# Side-chain swaps in a minibinder against a Leptospira YdhG-like protein

The target was a YdhG-like domain-containing protein from Leptospira.

Target sequence: MTQKKNHFQKFTNQDVAETFADYSPSVREKLFHLRELIFETAKEAQGVGKVEEVLKWGQPSYITPESKSGTTIRIDALKGESKEYAIFFHCQTDLISRFRKLYPKKFRFEGNRSIIFSENTKIPEKELKQCISFALTYHSDKKKKLN

Starting minibinder sequence: NKKSSSKSSKELEKKFIEVMKKQLEEYLDALKKGDGKKKEIKQKFIDQMELLMEEVEKEGDSKKVDKLMGRFLKVMRSDDKEEIEELIRYLEQQ

In silico complex, binder last:
């Protein structure tokens, strides 16, 4: 007997739900996967608390307004015919620079904010969850080092 | 928070639109010439617009410019000259 996985994180923001509905089916499924990893990582990480999902700049965006522990994560499809999608980190952080050093062969990086995937690329989940965790605890980690 | 009535908020929105238009025009020119530095220019302009958008967001009401930022990111990533030209024309009407 095969169990279906029916429980994705519910949408609480209608603008984000509509944005997901507008993606192509294959890229939408991949973006759902990134979304799941963000919420999973938030539940596993200490001090993050509730992640709020909002639409900013036309992109599903993930913030930590209660704990203020992290910096914003965004996800989006790239131009449609390429069938690429991405997770974005704040360009003023050193996060992508750190990720390049930690995972030099695991990801395709672009600039100071982007990890790019094609629809046919298997997501390295363990490594990506670590990147997400660093973003979700970015500010709280900074405070610990200053003290 | 009131409806957007701040004089500095309106001036920052105007600056946002002006900077975006100039960046689109410069990037469009780089695309047309086949400039070897077009990837560097694209990344620089996206970073600059992100910083300016954060300043706009601090002033409160940012719904109009939020949509413009989304459209800017789409056309810059597509390298679609026609879509870039359309956004420039739209910004000229603002």
């Amino acid at each position: 007997m095969t169990q279906k996985k029916n429980h994705f994180q519910k949408f609480t923001n209608q603008d984000v739900a509509e944005t997901f509905a507008d993606y192509s089916p294959s890229v939408r499924e991949k973006l759902f996967h990134l979304r799941e990893l963000i919420f999973e990582t938030a539940k596993e990480a200490q001090g993050v608390g509730k992640v709020e999902e909002v639409l900013k700049w036309g992109q599903p965006s993930y913030i930590t307004p209660e704990s203020k522990s992290g910096t914003t994560i965004r996800i989006d499809a790239l131009k449609g015919e390429s069938k690429e999608y991405a997770i974005f980190f704040h360009c003023q952080t050193d996060l992508i620079s750190r990720f390049r050093k930690l995972y030099p062969k695991k990801f395709r990086f672009e600039g100071n904010r982007s990890i790019i995937f094609s629809e046919n690329t298997k997501i390295p989940e363990k490594e990506l969850k670590q990147c997400i965790s660093f973003a979700l605890t970015y500010h709280s980690d900074k405070k610990k080092k200053l003290n | 928070n009131k409806k957007s009535s701040s004089k500095s908020s309106k001036e920052l929105e105007k600056k946002f639109i002006e900077v975006m238009k100039k960046q689109l025009e410069e990037y469009l020119d780089a695309l047309k010439k086949g400039d070897g530095k077009k990837k560097e220019i694209k990344q620089k302009f996206i970073d600059q617009m992100e910083l300016l958008m954060e300043e706009v967001e601090k002033e409160g009401d940012s719904k109009k410019v939020d949509k413009l930022m989304g459209r800017f990111l789409k056309v810059m990533r597509s390298d679609d000259k026609e879509e870039i030209e359309e956004l420039i024309r739209y910004l000229e009407q603002q």

All structures and effects described here were computed from a model and remain predictions, unverified by measurement.

## Arg77Tyr

The first design replaced Arg77, in the binder's third helix, with tyrosine. The arginine had only grazed the target's Gln59, Leu78, Lys79 and Phe88. Predicted binding by the Arg77Tyr variant surpassed that of the starting binder, and it became the working design.

The tyrosine lay against the target's Leu78 and Phe88 and formed hydrogen bonds with its Arg113 and Ser114. This patch probably suited a side chain that could cover nonpolar surface with a ring while offering a hydroxyl to polar neighbors. Removing a positive charge near the target's Lys79 and Arg113 may also have helped.

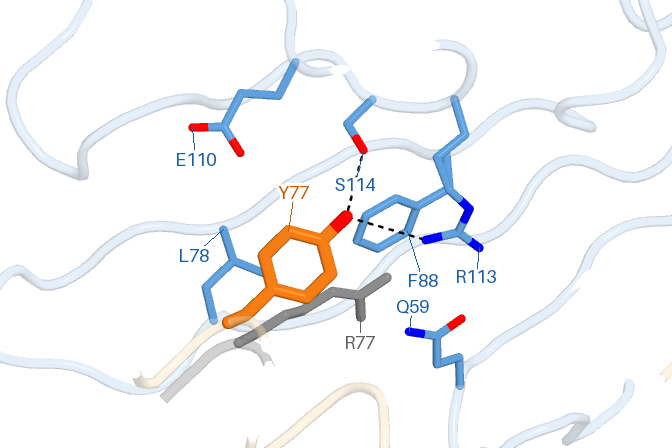
Arg77Tyr, with the old side chain in gray, the new one in orange, and the target's Gln59, Leu78, Phe88, Glu110, Arg113 and Ser114 in blue. Throughout, dashed lines are the polar contacts of just the one model drawn; the text follows the consensus of the predictions, so the two can differ.

## Gln23Asn

Gln23, in the binder's first helix, had no lasting contact with the target and was shortened to asparagine. When Gln23Asn was modeled, the stability of the complex was essentially unaffected, and the working design kept its glutamine. The asparagine found no partner on the target either, which likely explained the indifference.

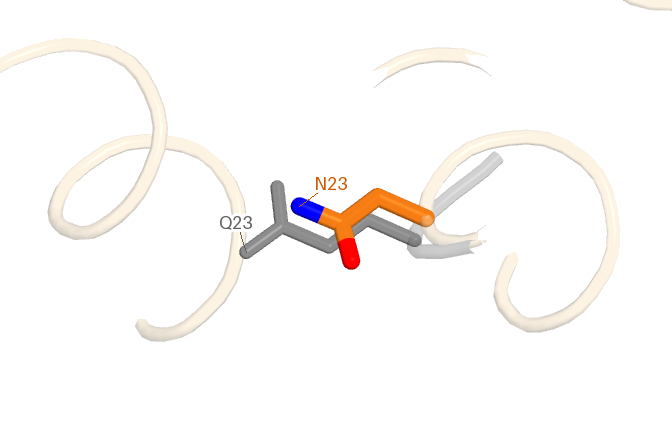
Gln23Asn, with no target residue near enough to be drawn.

## Glu54Met

In the binder's second helix, Glu54 rested against the target's His90 and shared a hydrogen bond with it. Swapping it for methionine had a roughly neutral effect on predicted binding, and the change was not kept.

Methionine still lay against that histidine but made no hydrogen bond. Elsewhere, the binder's Glu50 gained contact with the target's His90, and the binder's Asp66 with the target's Lys56. The added packing may have offset the lost polar interaction.

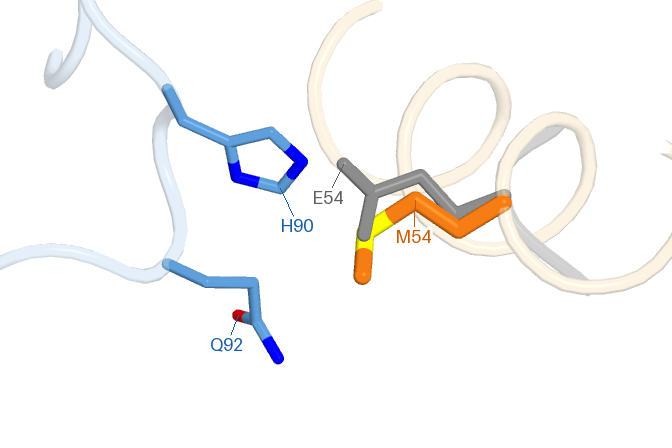
Glu54Met beside the target's His90 and Gln92.

## Glu50Asp

This design shortened Glu50, in the binder's second helix, to aspartate. The glutamate had touched the target's Trp57 and Cys91 and formed a salt bridge with its Arg113. Against the target, Glu50Asp made for a far worse binder in the prediction, so glutamate stayed.

Aspartate retained the same partners, salt bridge included, but the binder's Glu57 lost its hydrogen bond to the target's Trp57. One possible reading is that reaching those partners with one methylene fewer disturbed the fit nearby. The charge alone was apparently not enough.

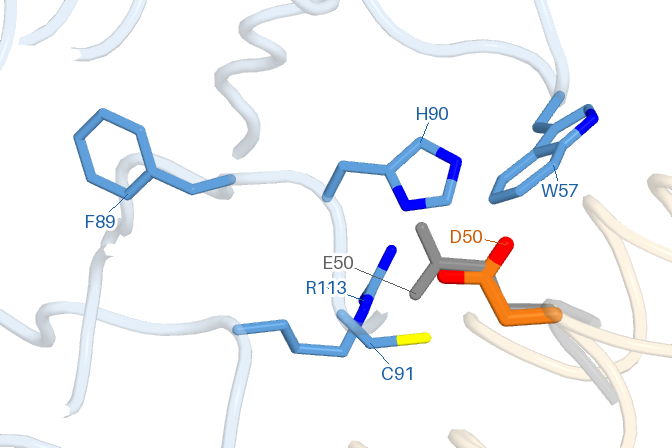
Glu50Asp among the target's Trp57, Phe89, His90, Cys91 and Arg113.

## Met69Tyr

Met69, in the binder's third helix, leaned on the target's Trp57 and was exchanged for tyrosine. Predicted affinity after Met69Tyr stood far below that of the working design, and the swap was dropped.

Tyrosine still met the tryptophan. The binder's Asp47 gained a salt bridge to the target's Arg113, while the binder's Glu54 lost its packing against the target's His90. These shifts suggested that a broad, rigid ring could not replace flexible methionine without reseating the binder.

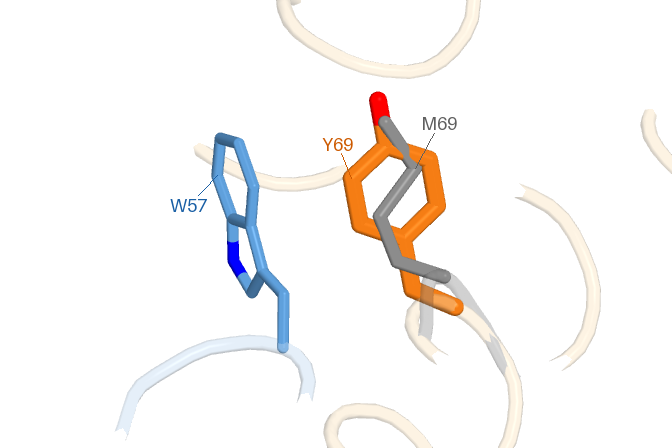
Met69Tyr next to the target's Trp57.

## Asp66Met

Asp66, also in the binder's third helix, touched the target's Trp57 and was hydrogen-bonded to its backbone. With methionine in its place, computed affinity went sharply down, and the working design remained as it was.

Methionine preserved the contact with the tryptophan but not the hydrogen bond. A bond to the main chain imposes a definite distance and direction, so the aspartate may have positioned this target loop in a way that nonpolar contact could not.

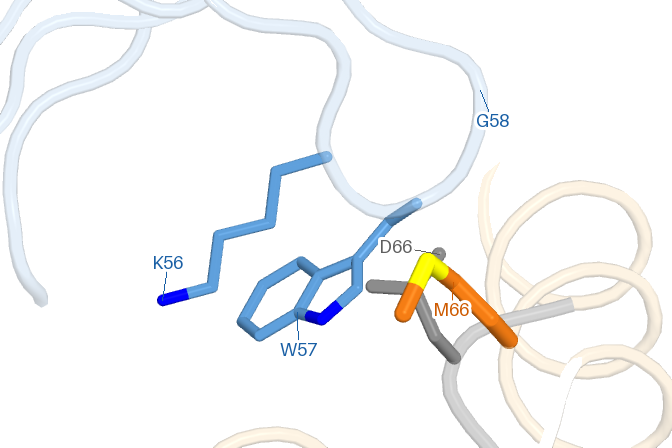
Asp66Met with the target's Lys56, Trp57 and Gly58.

## Lys3Arg

Lys3, in a loop at the binder's amino terminus, had no regular partner on the target and was changed to arginine. Modeled binding by the Lys3Arg variant resembled that of the working design, and lysine was retained.

The arginine likewise stayed out of the interface. Contacts appeared between the binder's Asp66 and the target's Lys56, and between the binder's Glu83 and the target's Lys79, but they brought no evident benefit.

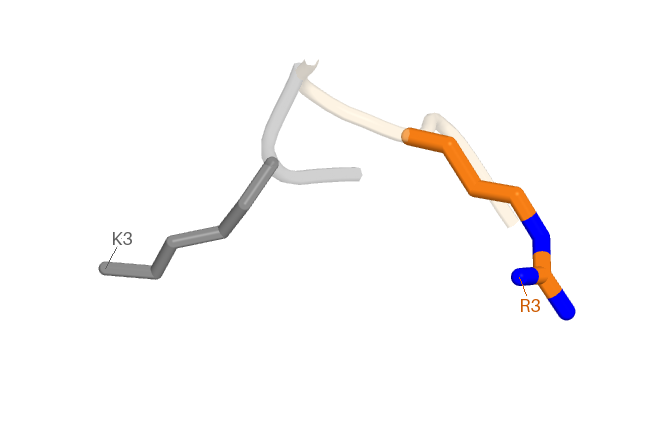
Lys3Arg, with the earlier binder superimposed on the new pose and no target residue close enough to show.

## Leu73Arg

Arginine was substituted for Leu73, which sat against the target's Trp57 from the binder's third helix. When Leu73Arg was modeled, the complex was greatly destabilized, and the swap was discarded.

The arginine touched the target's Trp57 and Gln59 and hydrogen-bonded to the latter, while the binder's Asp47 gained a salt bridge with the target's Arg113. However, the new positive charge also lay close to that same target arginine. Repulsion, together with the loss of a fully nonpolar neighbor for the tryptophan, probably outweighed the added bonds.

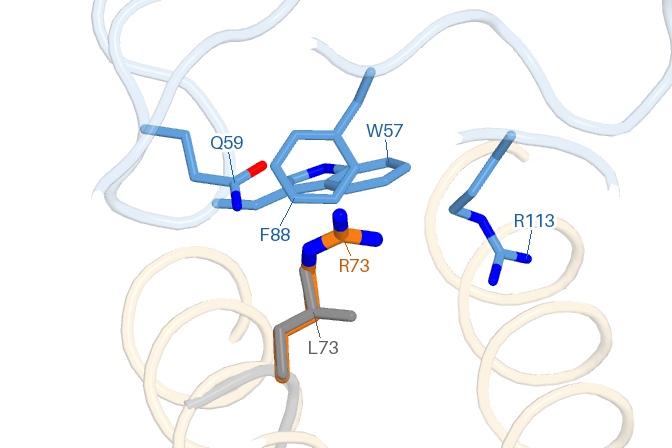
Leu73Arg amid the target's Trp57, Gln59, Phe88 and Arg113.

## Leu51Ile

Leu51, in the binder's second helix, lay against the target's Cys91 and Gln92 and was swapped for its isomer, isoleucine. The predicted effect on binding was favorable, and Leu51Ile joined Arg77Tyr in the working design.

Isoleucine touched the same residues, and the binder's neighboring Glu50 gained contact with the target's His90. Branching closer to the backbone may have let the helix settle more snugly against this loop, although that extra contact had also appeared with Glu54Met without any net gain.

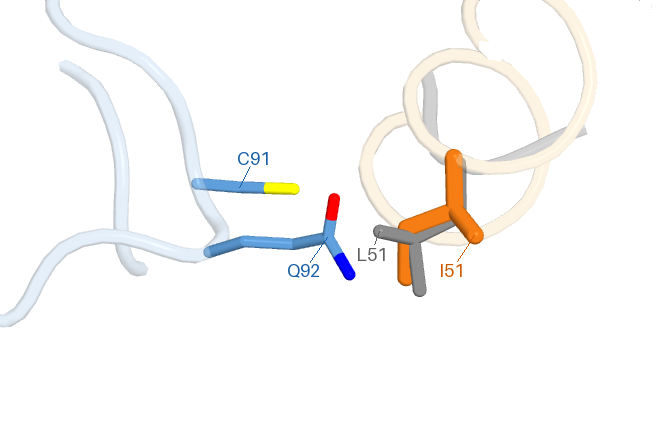
Leu51Ile facing the target's Cys91 and Gln92.

## Glu54Thr

The binder's Glu54, still hydrogen-bonded to the target's His90, was this time changed to threonine. Against the target, Glu54Thr was predicted to make a better binder, and it was carried into the working design.

Threonine kept the hydrogen bond that methionine had lost, so the contacts alone did not explain its advantage over glutamate. Plausibly, the shorter side chain gave up less freedom of motion in bonding to the same histidine.

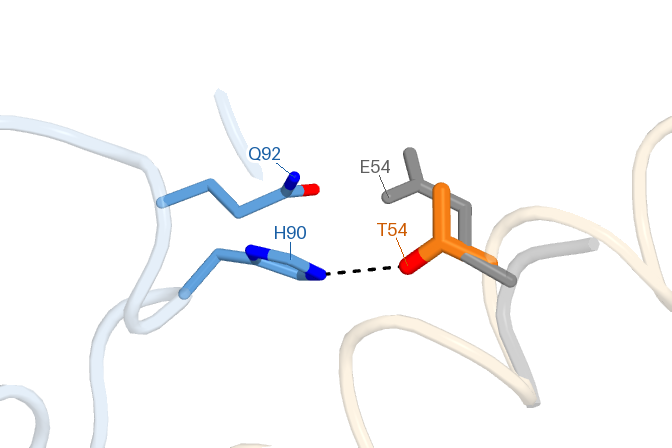
Glu54Thr alongside the target's His90 and Gln92.

## Gln43Glu

Gln43, in the binder's second helix, touched the target's Glu110 and Gly111 and hydrogen-bonded to the former. Computed affinity after its replacement by glutamate stood about level with that of the working design, which kept glutamine.

The new carboxylate remained against the target's Gly111, but lost the hydrogen bond and sat near the like charge of the target's Glu110. The contacts did not reveal why this cost so little; screening by water was one possibility.

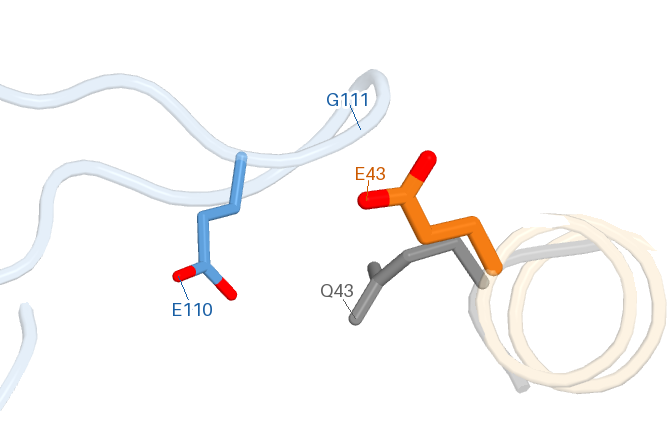
Gln43Glu near the target's Glu110 and Gly111.

## Glu11Lys

This design reversed the charge of Glu11, a residue of the binder's first helix with no persistent target contact. Predicted affinity stayed essentially flat, and the swap was not adopted. The lysine did not engage the target either, so the charge here probably mattered little to recognition.

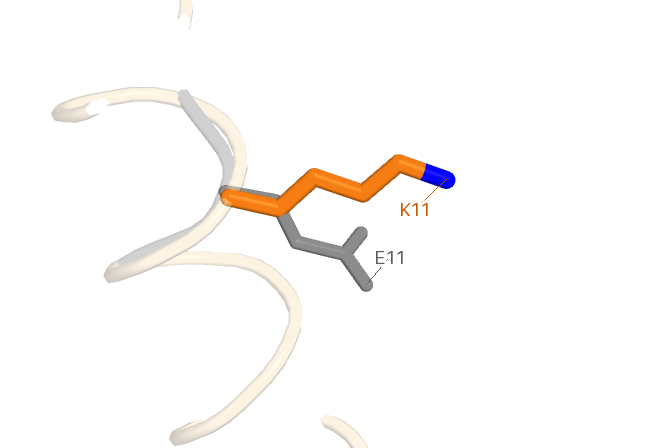
Glu11Lys, with no target residue within drawing distance.

## Gln94Leu

Gln94, in the loop at the binder's carboxyl terminus, had no settled contact with the target and was replaced by leucine. Predicted binding by the Gln94Leu variant resembled that of the working design, which was left unchanged. Leucine found no target surface to cover, so its greater hydrophobicity presumably went unused.

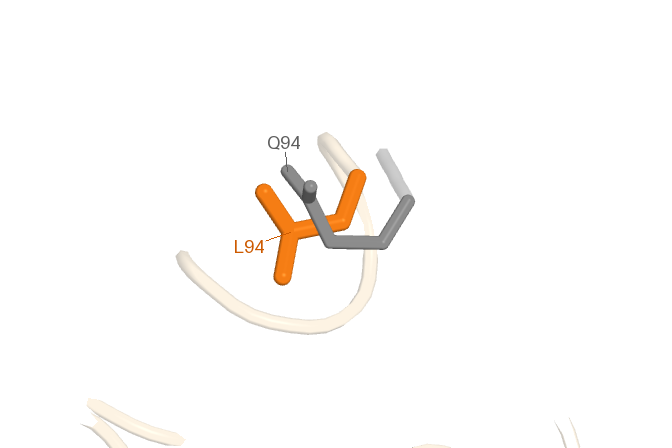
Gln94Leu, shown without target residues because none lay nearby.

## Lys58Glu

Lys58, in the binder's second helix, made no sustained contact with the target and was swapped for glutamate. When Lys58Glu was modeled, the complex was about as stable as before, and lysine stayed. Glutamate also lacked a target partner, suggesting that this position lay outside the binding surface even though its helix contributed to it.

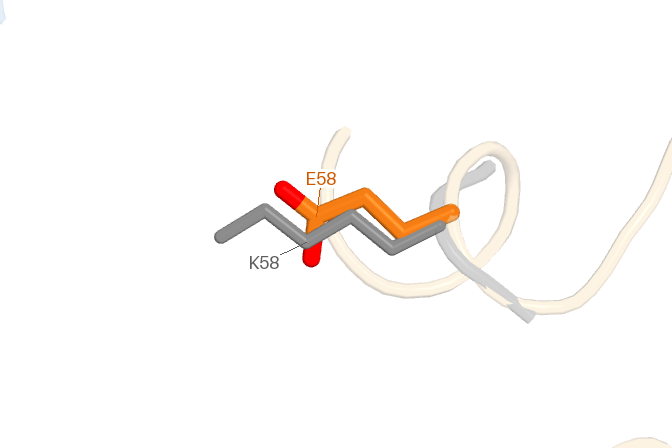
Lys58Glu, with no target residue close enough to appear.

## Asp66Leu

Leucine replaced the binder's Asp66, which still rested on the target's Trp57 and bonded to its backbone. The predicted effect on binding was strongly unfavorable, and aspartate was retained.

Leucine lost the hydrogen bond and only brushed the tryptophan. Since methionine had also fared poorly while maintaining contact, the missing backbone bond was the likeliest common cause.

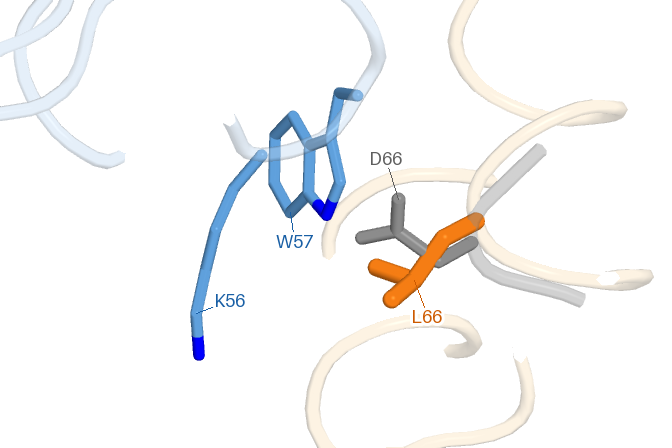
Asp66Leu by the target's Lys56 and Trp57.

## The resulting binder and the target's preferences

The best design combined Arg77Tyr, Leu51Ile and Glu54Thr. Its predicted binding was far better than that of the starting binder, and its interface was modeled with confidence.

Final sequence: NKKSSSKSSKELEKKFIEVMKKQLEEYLDALKKGDGKKKEIKQKFIDQMEILMTEVEKEGDSKKVDKLMGRFLKVMYSDDKEEIEELIRYLEQQ

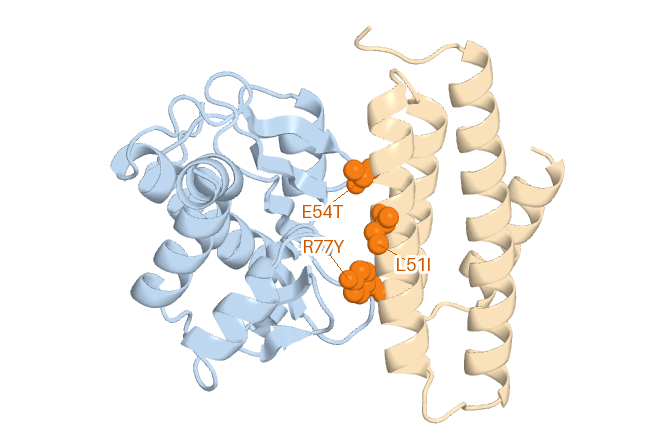
The whole final complex, with the target in pale blue, the binder in pale orange and the side chains that differ from the start as orange spheres.

The predictions favored a binder that surrounded the target's Trp57. The binder's Met53, Met69 and Leu73 supplied nonpolar contact, while its Glu57 and Asp66 supplied hydrogen bonds, the latter to the backbone. Binder position 50 was best served by the full reach of glutamate, which touched the tryptophan and paired with the target's Arg113.

Along the target loop from His90 to Gln92, the preferred binder residues were branched, nonpolar isoleucine at 51 and short, hydrogen-bonding threonine at 54. At binder position 77, tyrosine covered the target's Leu78 and Phe88 while bonding to its Arg113.

The predictions argued against nonpolar replacements for the binder's Asp66, a shorter acid at 50, a bulky ring at 69 and a positive charge at 73. Swaps at positions that did not touch the target offered no clear gain in predicted binding.